Designing a minibinder against a Bacillaceae HD domain-containing protein

The site on this HD domain-containing protein from Bacillaceae posed a problem of mixed chemistry. Its helices and loops presented nonpolar side chains close to polar and charged ones, and a partner covering such a surface has to repay the cost of stripping water from any polar group it buries. Binding was never measured, and every structure and outcome here was computed.

Target sequence: MSVIQKAISFAAKAHKNQYRKSTDIPYITHPFAVGMLLQEAKCTDAVVAAGILHDTIEDTSTTFEELTEHFGVQIANLVRVASEHDKSLPWSQRKQHTIDMLKDAN

Starting minibinder, 92 residues: MDIYYDFLMGLIDFLEEEYGTPETRDLIRYSRRAAREARRNGSVSERTARRLRRAAERLEDDYDEILDPLKYAFLAYGERVSDAGLYEFFYR

Modelled complex:
Amino acid sequence: MSVIQKAISFAAKAHKNQYRKSTDIPYITHPFAVGMLLQEAKCTDAVVAAGILHDTIEDTSTTFEELTEHFGVQIANLVRVASEHDKSLPWSQRKQHTIDMLKDAN
Amino acid sequence: MDIYYDFLMGLIDFLEEEYGTPETRDLIRYSRRAAREARRNGSVSERTARRLRRAAERLEDDYDEILDPLKYAFLAYGERVSDAGLYEFFYR
């Protein structure tokens, strides 16, 4: 099982029963879109996985320790940094900003 | 690397863990088979698509938690690989 496949499964579980605002589209589509853009930008699998996981600490009960246990400290740190910066932006800009930050952290 | 394949398989792994029951077993089995065929061959065989559609139809509205995310994932993958069969099993 690839780290990307594992990250998707983890994020789907963490965001279970969450939906995008004002739609019936499952929330998992958001982290998948971030992962897609990072892979298209030729980011490493670790960065792609972190992009998929980036809202788990902020929007779910997921902890930094839990991410470290499942994905290691490198990915967990990337998620924490991305999560902290997203708080300062309007939701409409968060996806692109997260992508830009993770590309620079690569 | 095929992130659409990884997305579909990661989602199916989650759905099996959370919603795996005798009623959803065929849906999960044929979803995995369809994903593997799509990755390997660029398309899903007519037999697998038919089995997947029938499995989804048996569950209908009572299983939105498993059907809605699968529908999204297969539509995205079907458009990527231009496989009308994947699209059709959720809309026909």

Each mutation was made on the best binder so far, called the working design, and was carried forward only if it improved the prediction.

Trial 1 made L11W in binder helix 1. The starting design had no reliable placement on the target, so L11 had no known partners. The predicted change in binding was a decrease. The variant could not be placed reliably either, leaving no contacts to explain the result.

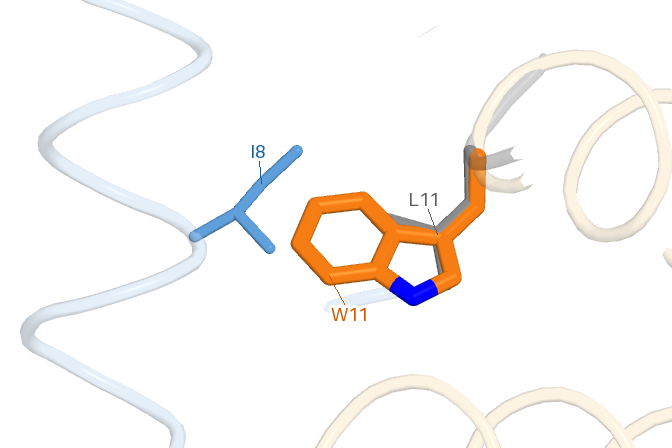
L11W near target I8, with the old binder laid onto the new pose, the old side chain gray, the new one orange and the target residue blue. Here and below, any dashes link polar atoms that lie close in one sampled model; the text goes by what most predictions agree on, which may be fewer bonds.

Trial 2, D6V, removed a helix 1 charge whose partners were likewise unknown. The predicted affinity trailed that of the working design. The pose stayed uncertain, and so did the cause.

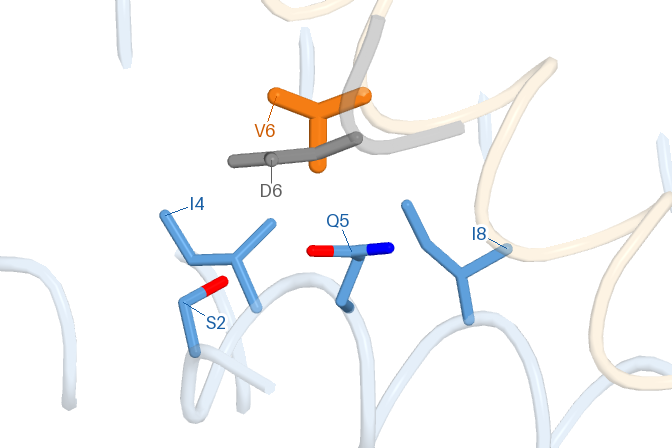
D6V with target S2, I4, Q5 and I8.

Trial 3, G10A, added a methyl group to helix 1 of the still unplaced binder. When it was introduced, the model showed looser binding. Alanine usually favors a helix more than glycine does, but no dependable pose emerged to show why it did not help.

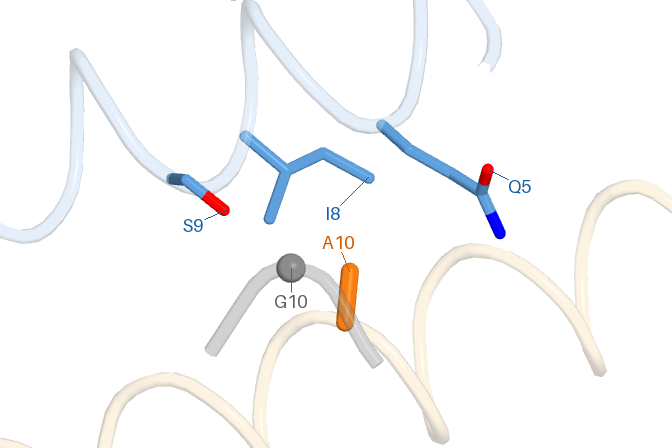
G10A with target Q5, I8 and S9.

Trial 4, Y4V, exchanged a helix 1 ring with no assigned contacts for a small branched side chain. It seemed to leave predicted affinity about intact. The placement remained unresolved, and Y4 was kept.

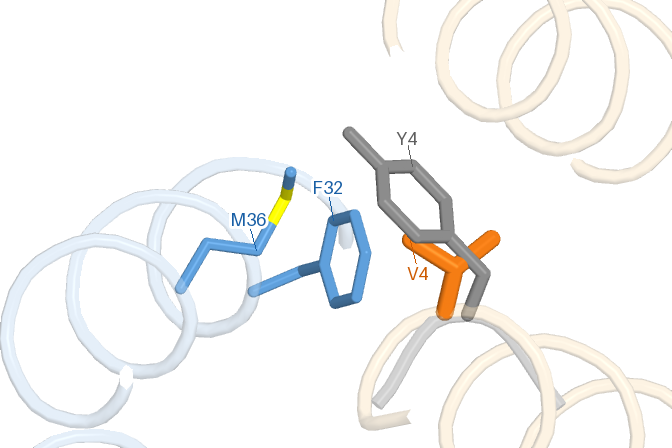
Y4V with target F32 and M36.

Trial 5 made D64P in binder helix 4, where the aspartate also had no assigned contacts. The substitution enhanced predicted affinity for the target and entered the working design. The binder now had a defined pose, although P64 made no consistent contact with the target. Proline restricts the backbone, so it may have acted indirectly by setting the local shape of the binder.

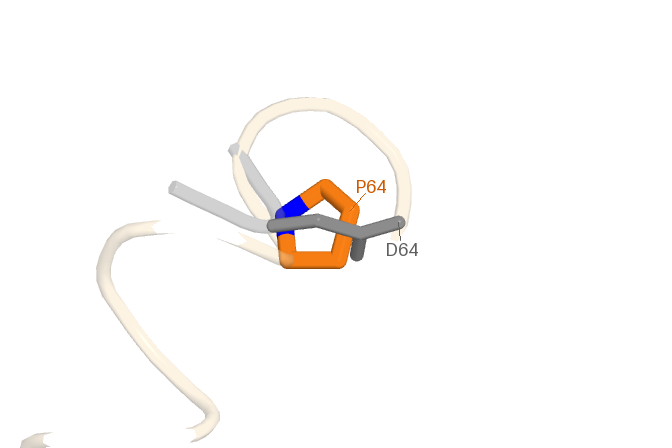
D64P, with no target residue close enough to be drawn.

Trial 6, E18F, replaced a helix 1 glutamate that lay against target K13 and formed salt bridges with target K13 and K16. With it, the binder was expected to bind far less avidly. The pose became unreliable, plausibly because a neutral ring could not pair with the lysine charges.

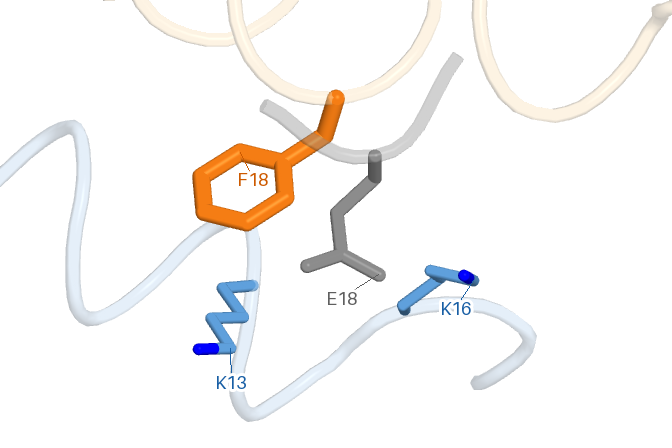
E18F with target K13 and K16.

Trial 7, F7V, shrank a helix 1 side chain that nestled against target I8, I28 and F32. The predicted change in binding was negligible, and F7 stayed. V7 kept target I8 and F32 and traded I28 for M36, while binder I3 and Y4 lost contact with target F32. The nonpolar patch apparently accepted this alternative packing.

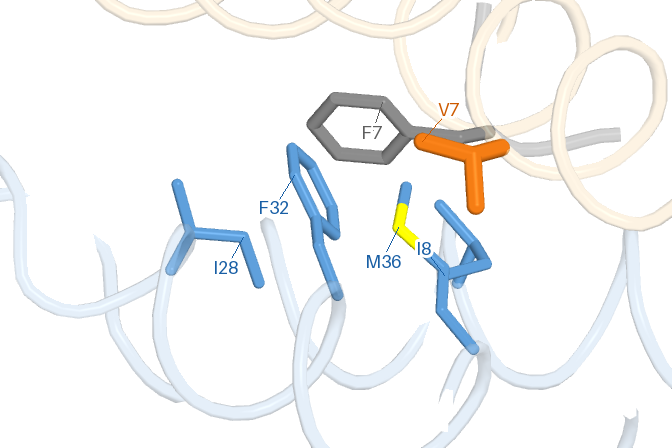
F7V with target I8, I28, F32 and M36.

Trial 8, F14L, removed a helix 1 ring that rested on target A12, K13 and K16. The computed affinity fell far short of the working design's. No trustworthy pose remained. Leucine is also hydrophobic, so the broad, flat ring probably mattered for covering the alanine and the hydrocarbon stems of the lysines.

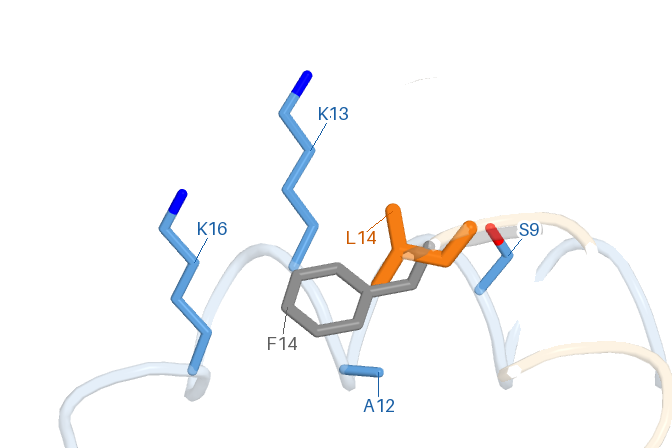
F14L with target S9, A12, K13 and K16.

Trial 9, F7E, put an acid in place of the ring that touched target I8, I28 and F32. Introducing it gave much looser predicted binding. The binder lost its defined placement, likely because burying a carboxylate among nonpolar side chains costs hydration and returns no salt bridge.

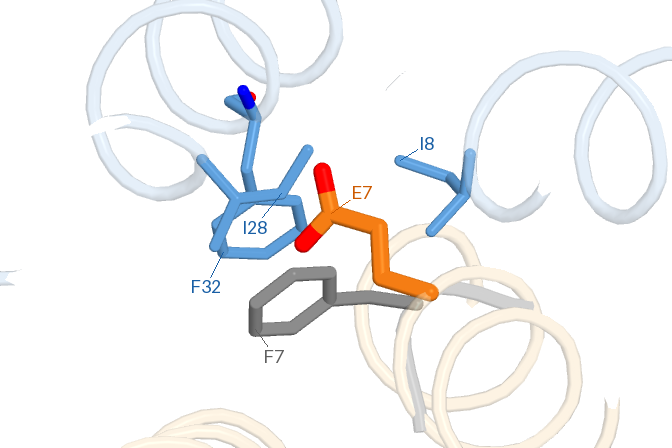
F7E laid onto the earlier design's pose, with target I8, I28 and F32.

Trial 10, E65D, shortened a helix 4 acid that only grazed target Y19. It seemed to diminish modelled affinity. Yet D65 both lay against that tyrosine and hydrogen-bonded to it, so the contacts did not explain the loss.

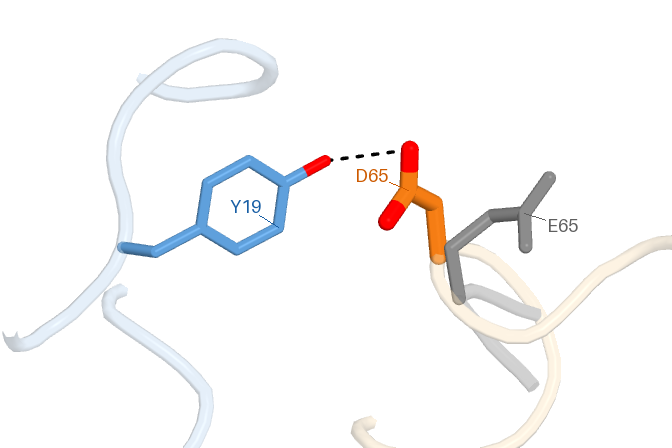
E65D with target Y19.

Trial 11, E18V, put a small nonpolar residue where the glutamate had paired with target K13 and K16. The substitution reduced predicted affinity for the target. The pose was no longer dependable. The drop was smaller than with phenylalanine, but a loss with both sizes of side chain pointed to the missing charge.

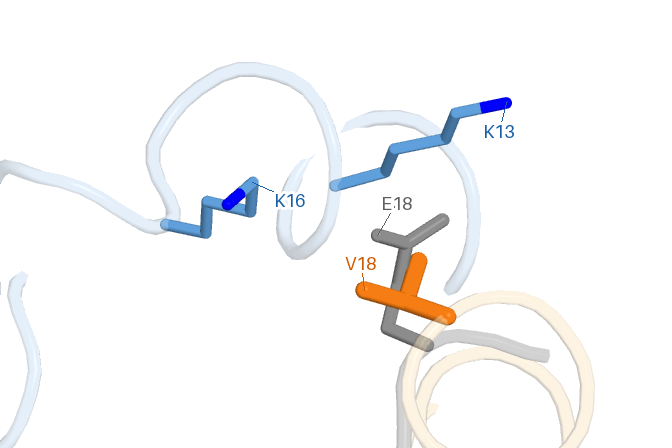
E18V with target K13 and K16.

Trial 12, G10H, placed a ring where the glycine had lightly brushed target Q5, I8 and S9. With it, the binder was predicted to hold the target far less avidly. No clear pose survived. Helix 1 probably passed too close to the target here to fit a side chain, a reading consistent with the earlier alanine result.

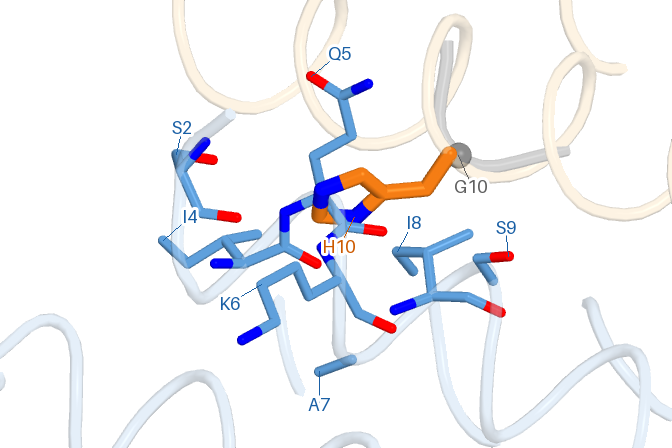
G10H laid onto the earlier design's pose, with target residues including Q5, I8 and S9.

Trial 13, D13F, replaced a helix 1 aspartate that hydrogen-bonded to target Q5. The predicted change in binding was an increase, and the working design became D13F/D64P. F13 settled against target M1. Binder D6 switched its hydrogen bond from target S2 to Q5, and binder F14 gained packing with target S9. Meanwhile binder I3 lost target G35, and binder E17 lost its salt bridge to target K13. The favorable contact between ring and methionine may have outweighed these losses, particularly as D6 took over the bond to the glutamine.

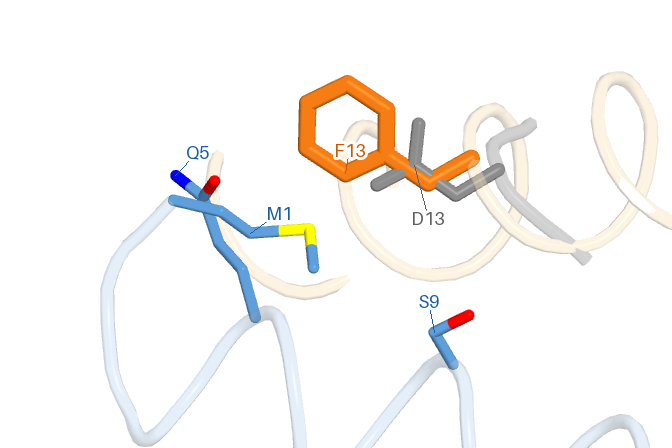
D13F with target M1, Q5 and S9.

Trial 14, E18K, reversed the charge of the glutamate, which at this stage leaned on target K13 and formed a salt bridge with it. The predicted affinity lagged far behind that of the working design. The binder could not be placed with confidence, probably because attraction to the target lysines had turned into repulsion.

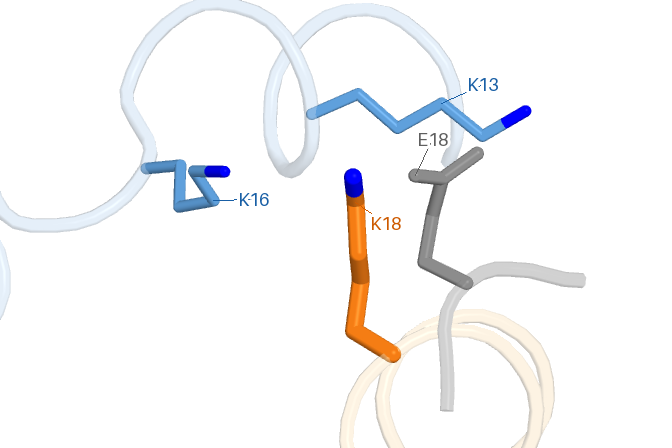
E18K with target K13 and K16.

Trial 15, M9F, exchanged a flexible helix 1 side chain touching target Q5 for a rigid ring. Once it was introduced, modelled binding loosened. F9 still touched target Q5. Binder I3 regained target G35 and binder E18 regained its salt bridge to target K16, while a backbone hydrogen bond between binder F14 and target S9 disappeared. These mixed changes offered no clear cause.

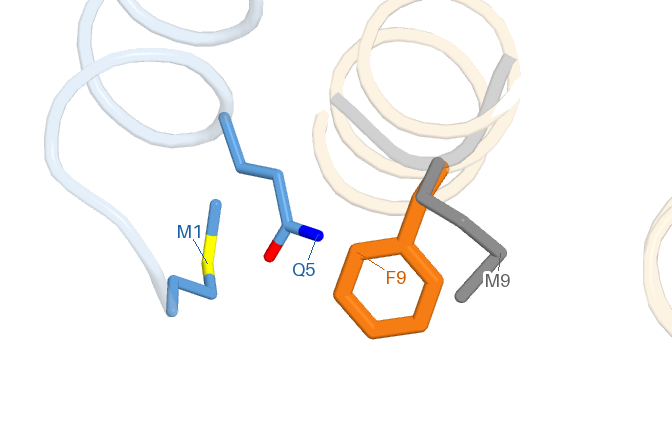
M9F with target M1 and Q5.

Trial 16, P69Y, replaced a helix 4 proline that sat against target P26 and I28. It seemed to enhance predicted affinity, and the working design became D13F/D64P/P69Y. Y69 kept the same partners, binder L11 gained contact with target I8 and I28, and binder E18 came to rest on target K16. The backbone hydrogen bond between binder F14 and target S9 was lost here too, so that loss alone was unlikely to explain trial 15. The larger ring may have covered the nonpolar surface better, or removing proline may have let the helices seat differently.

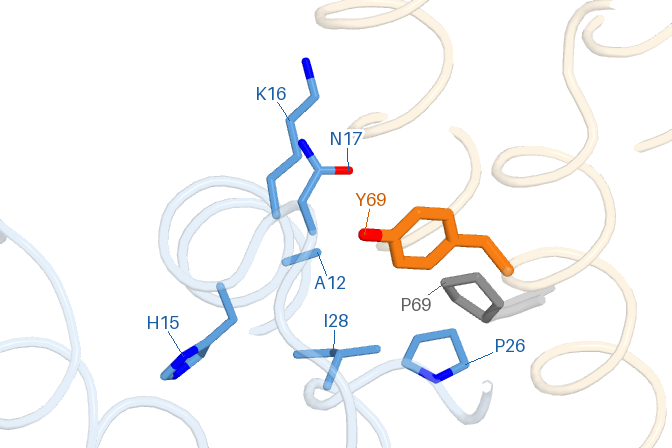
P69Y with target residues including K16, P26 and I28.

Trial 17, M1Y, changed the binder's first residue, which lay in a loop against target Q39. The substitution reduced computed affinity for the target. Y1 only skimmed that glutamine, and binder L11 lost target I8 and I28, although binder Y72 gained a hydrogen bond to target D24. The new polar contact probably did not repay the lost nonpolar packing.

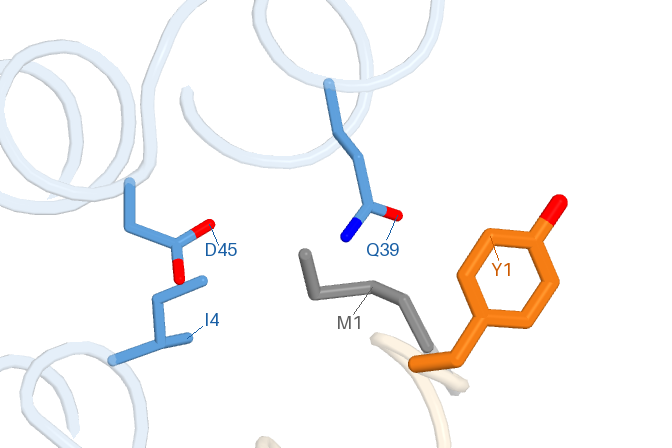
M1Y with target I4, Q39 and D45.

Trial 18, F7L, put an aliphatic side chain in place of the ring lying against target I8, I28 and F32. With it, the binder was expected to bind less avidly. L7 kept target I8 and F32 but not I28. Binder I3 gained target I4 while losing F32 and M36, and binder Y4 also lost target F32. Since the smaller valine had been tolerated, size alone was an unlikely cause. Poorer coverage of target M36, which valine had reached, may have mattered, though the two mutations were made on different working designs.

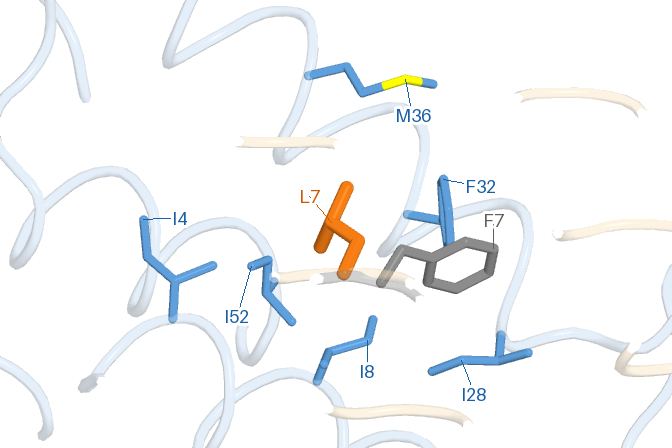
F7L with target residues including I4, I8, I28, F32 and M36.

The best design overall was D13F/D64P/P69Y. It was predicted to bind far better than the starting design, and its interface was modelled with confidence.

Final sequence: MDIYYDFLMGLIFFLEEEYGTPETRDLIRYSRRAAREARRNGSVSERTARRLRRAAERLEDDYPEILDYLKYAFLAYGERVSDAGLYEFFYR

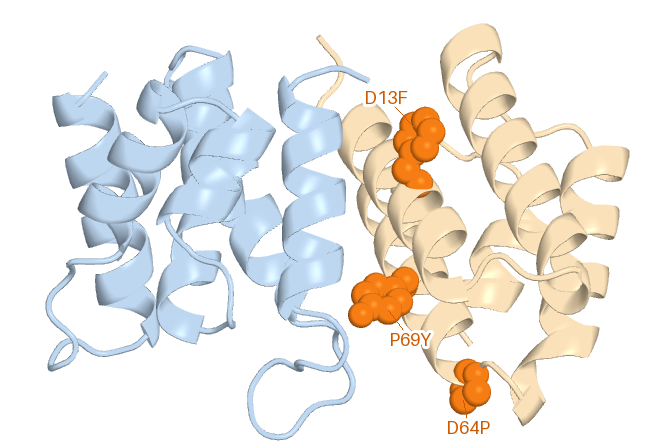
The whole final complex, with the target pale blue, the binder pale orange and the side chains of D13F/D64P/P69Y as orange spheres.

The predictions favored a binder that laid a largely nonpolar face of helix 1 along the target. Binder I3, Y4, F7 and L11 together covered target I8, I28, F32 and M36. Position 7 needed a hydrophobic side chain of suitable shape, with phenylalanine or valine serving, leucine falling short and glutamate doing much worse. Elsewhere on that helix, the predictions favored glycine at 10, phenylalanine at 13 against target M1, and phenylalanine at 14 over target A12, K13 and K16. Acids were preferred where they had partners, with binder D6 hydrogen-bonded to target Q5 and binder E18 paired with target K13 and K16.

On binder helix 4, the predictions favored proline at 64, probably for its effect on the backbone, and tyrosine at 69 against target P26 and I28. The changes most to be avoided were bulk at binder position 10, an acid at 7, loss of the ring at 14, and loss or reversal of the negative charge at 18. Aromatic rings were no general remedy, since they lowered predicted binding at binder positions 1, 9, 11 and 18.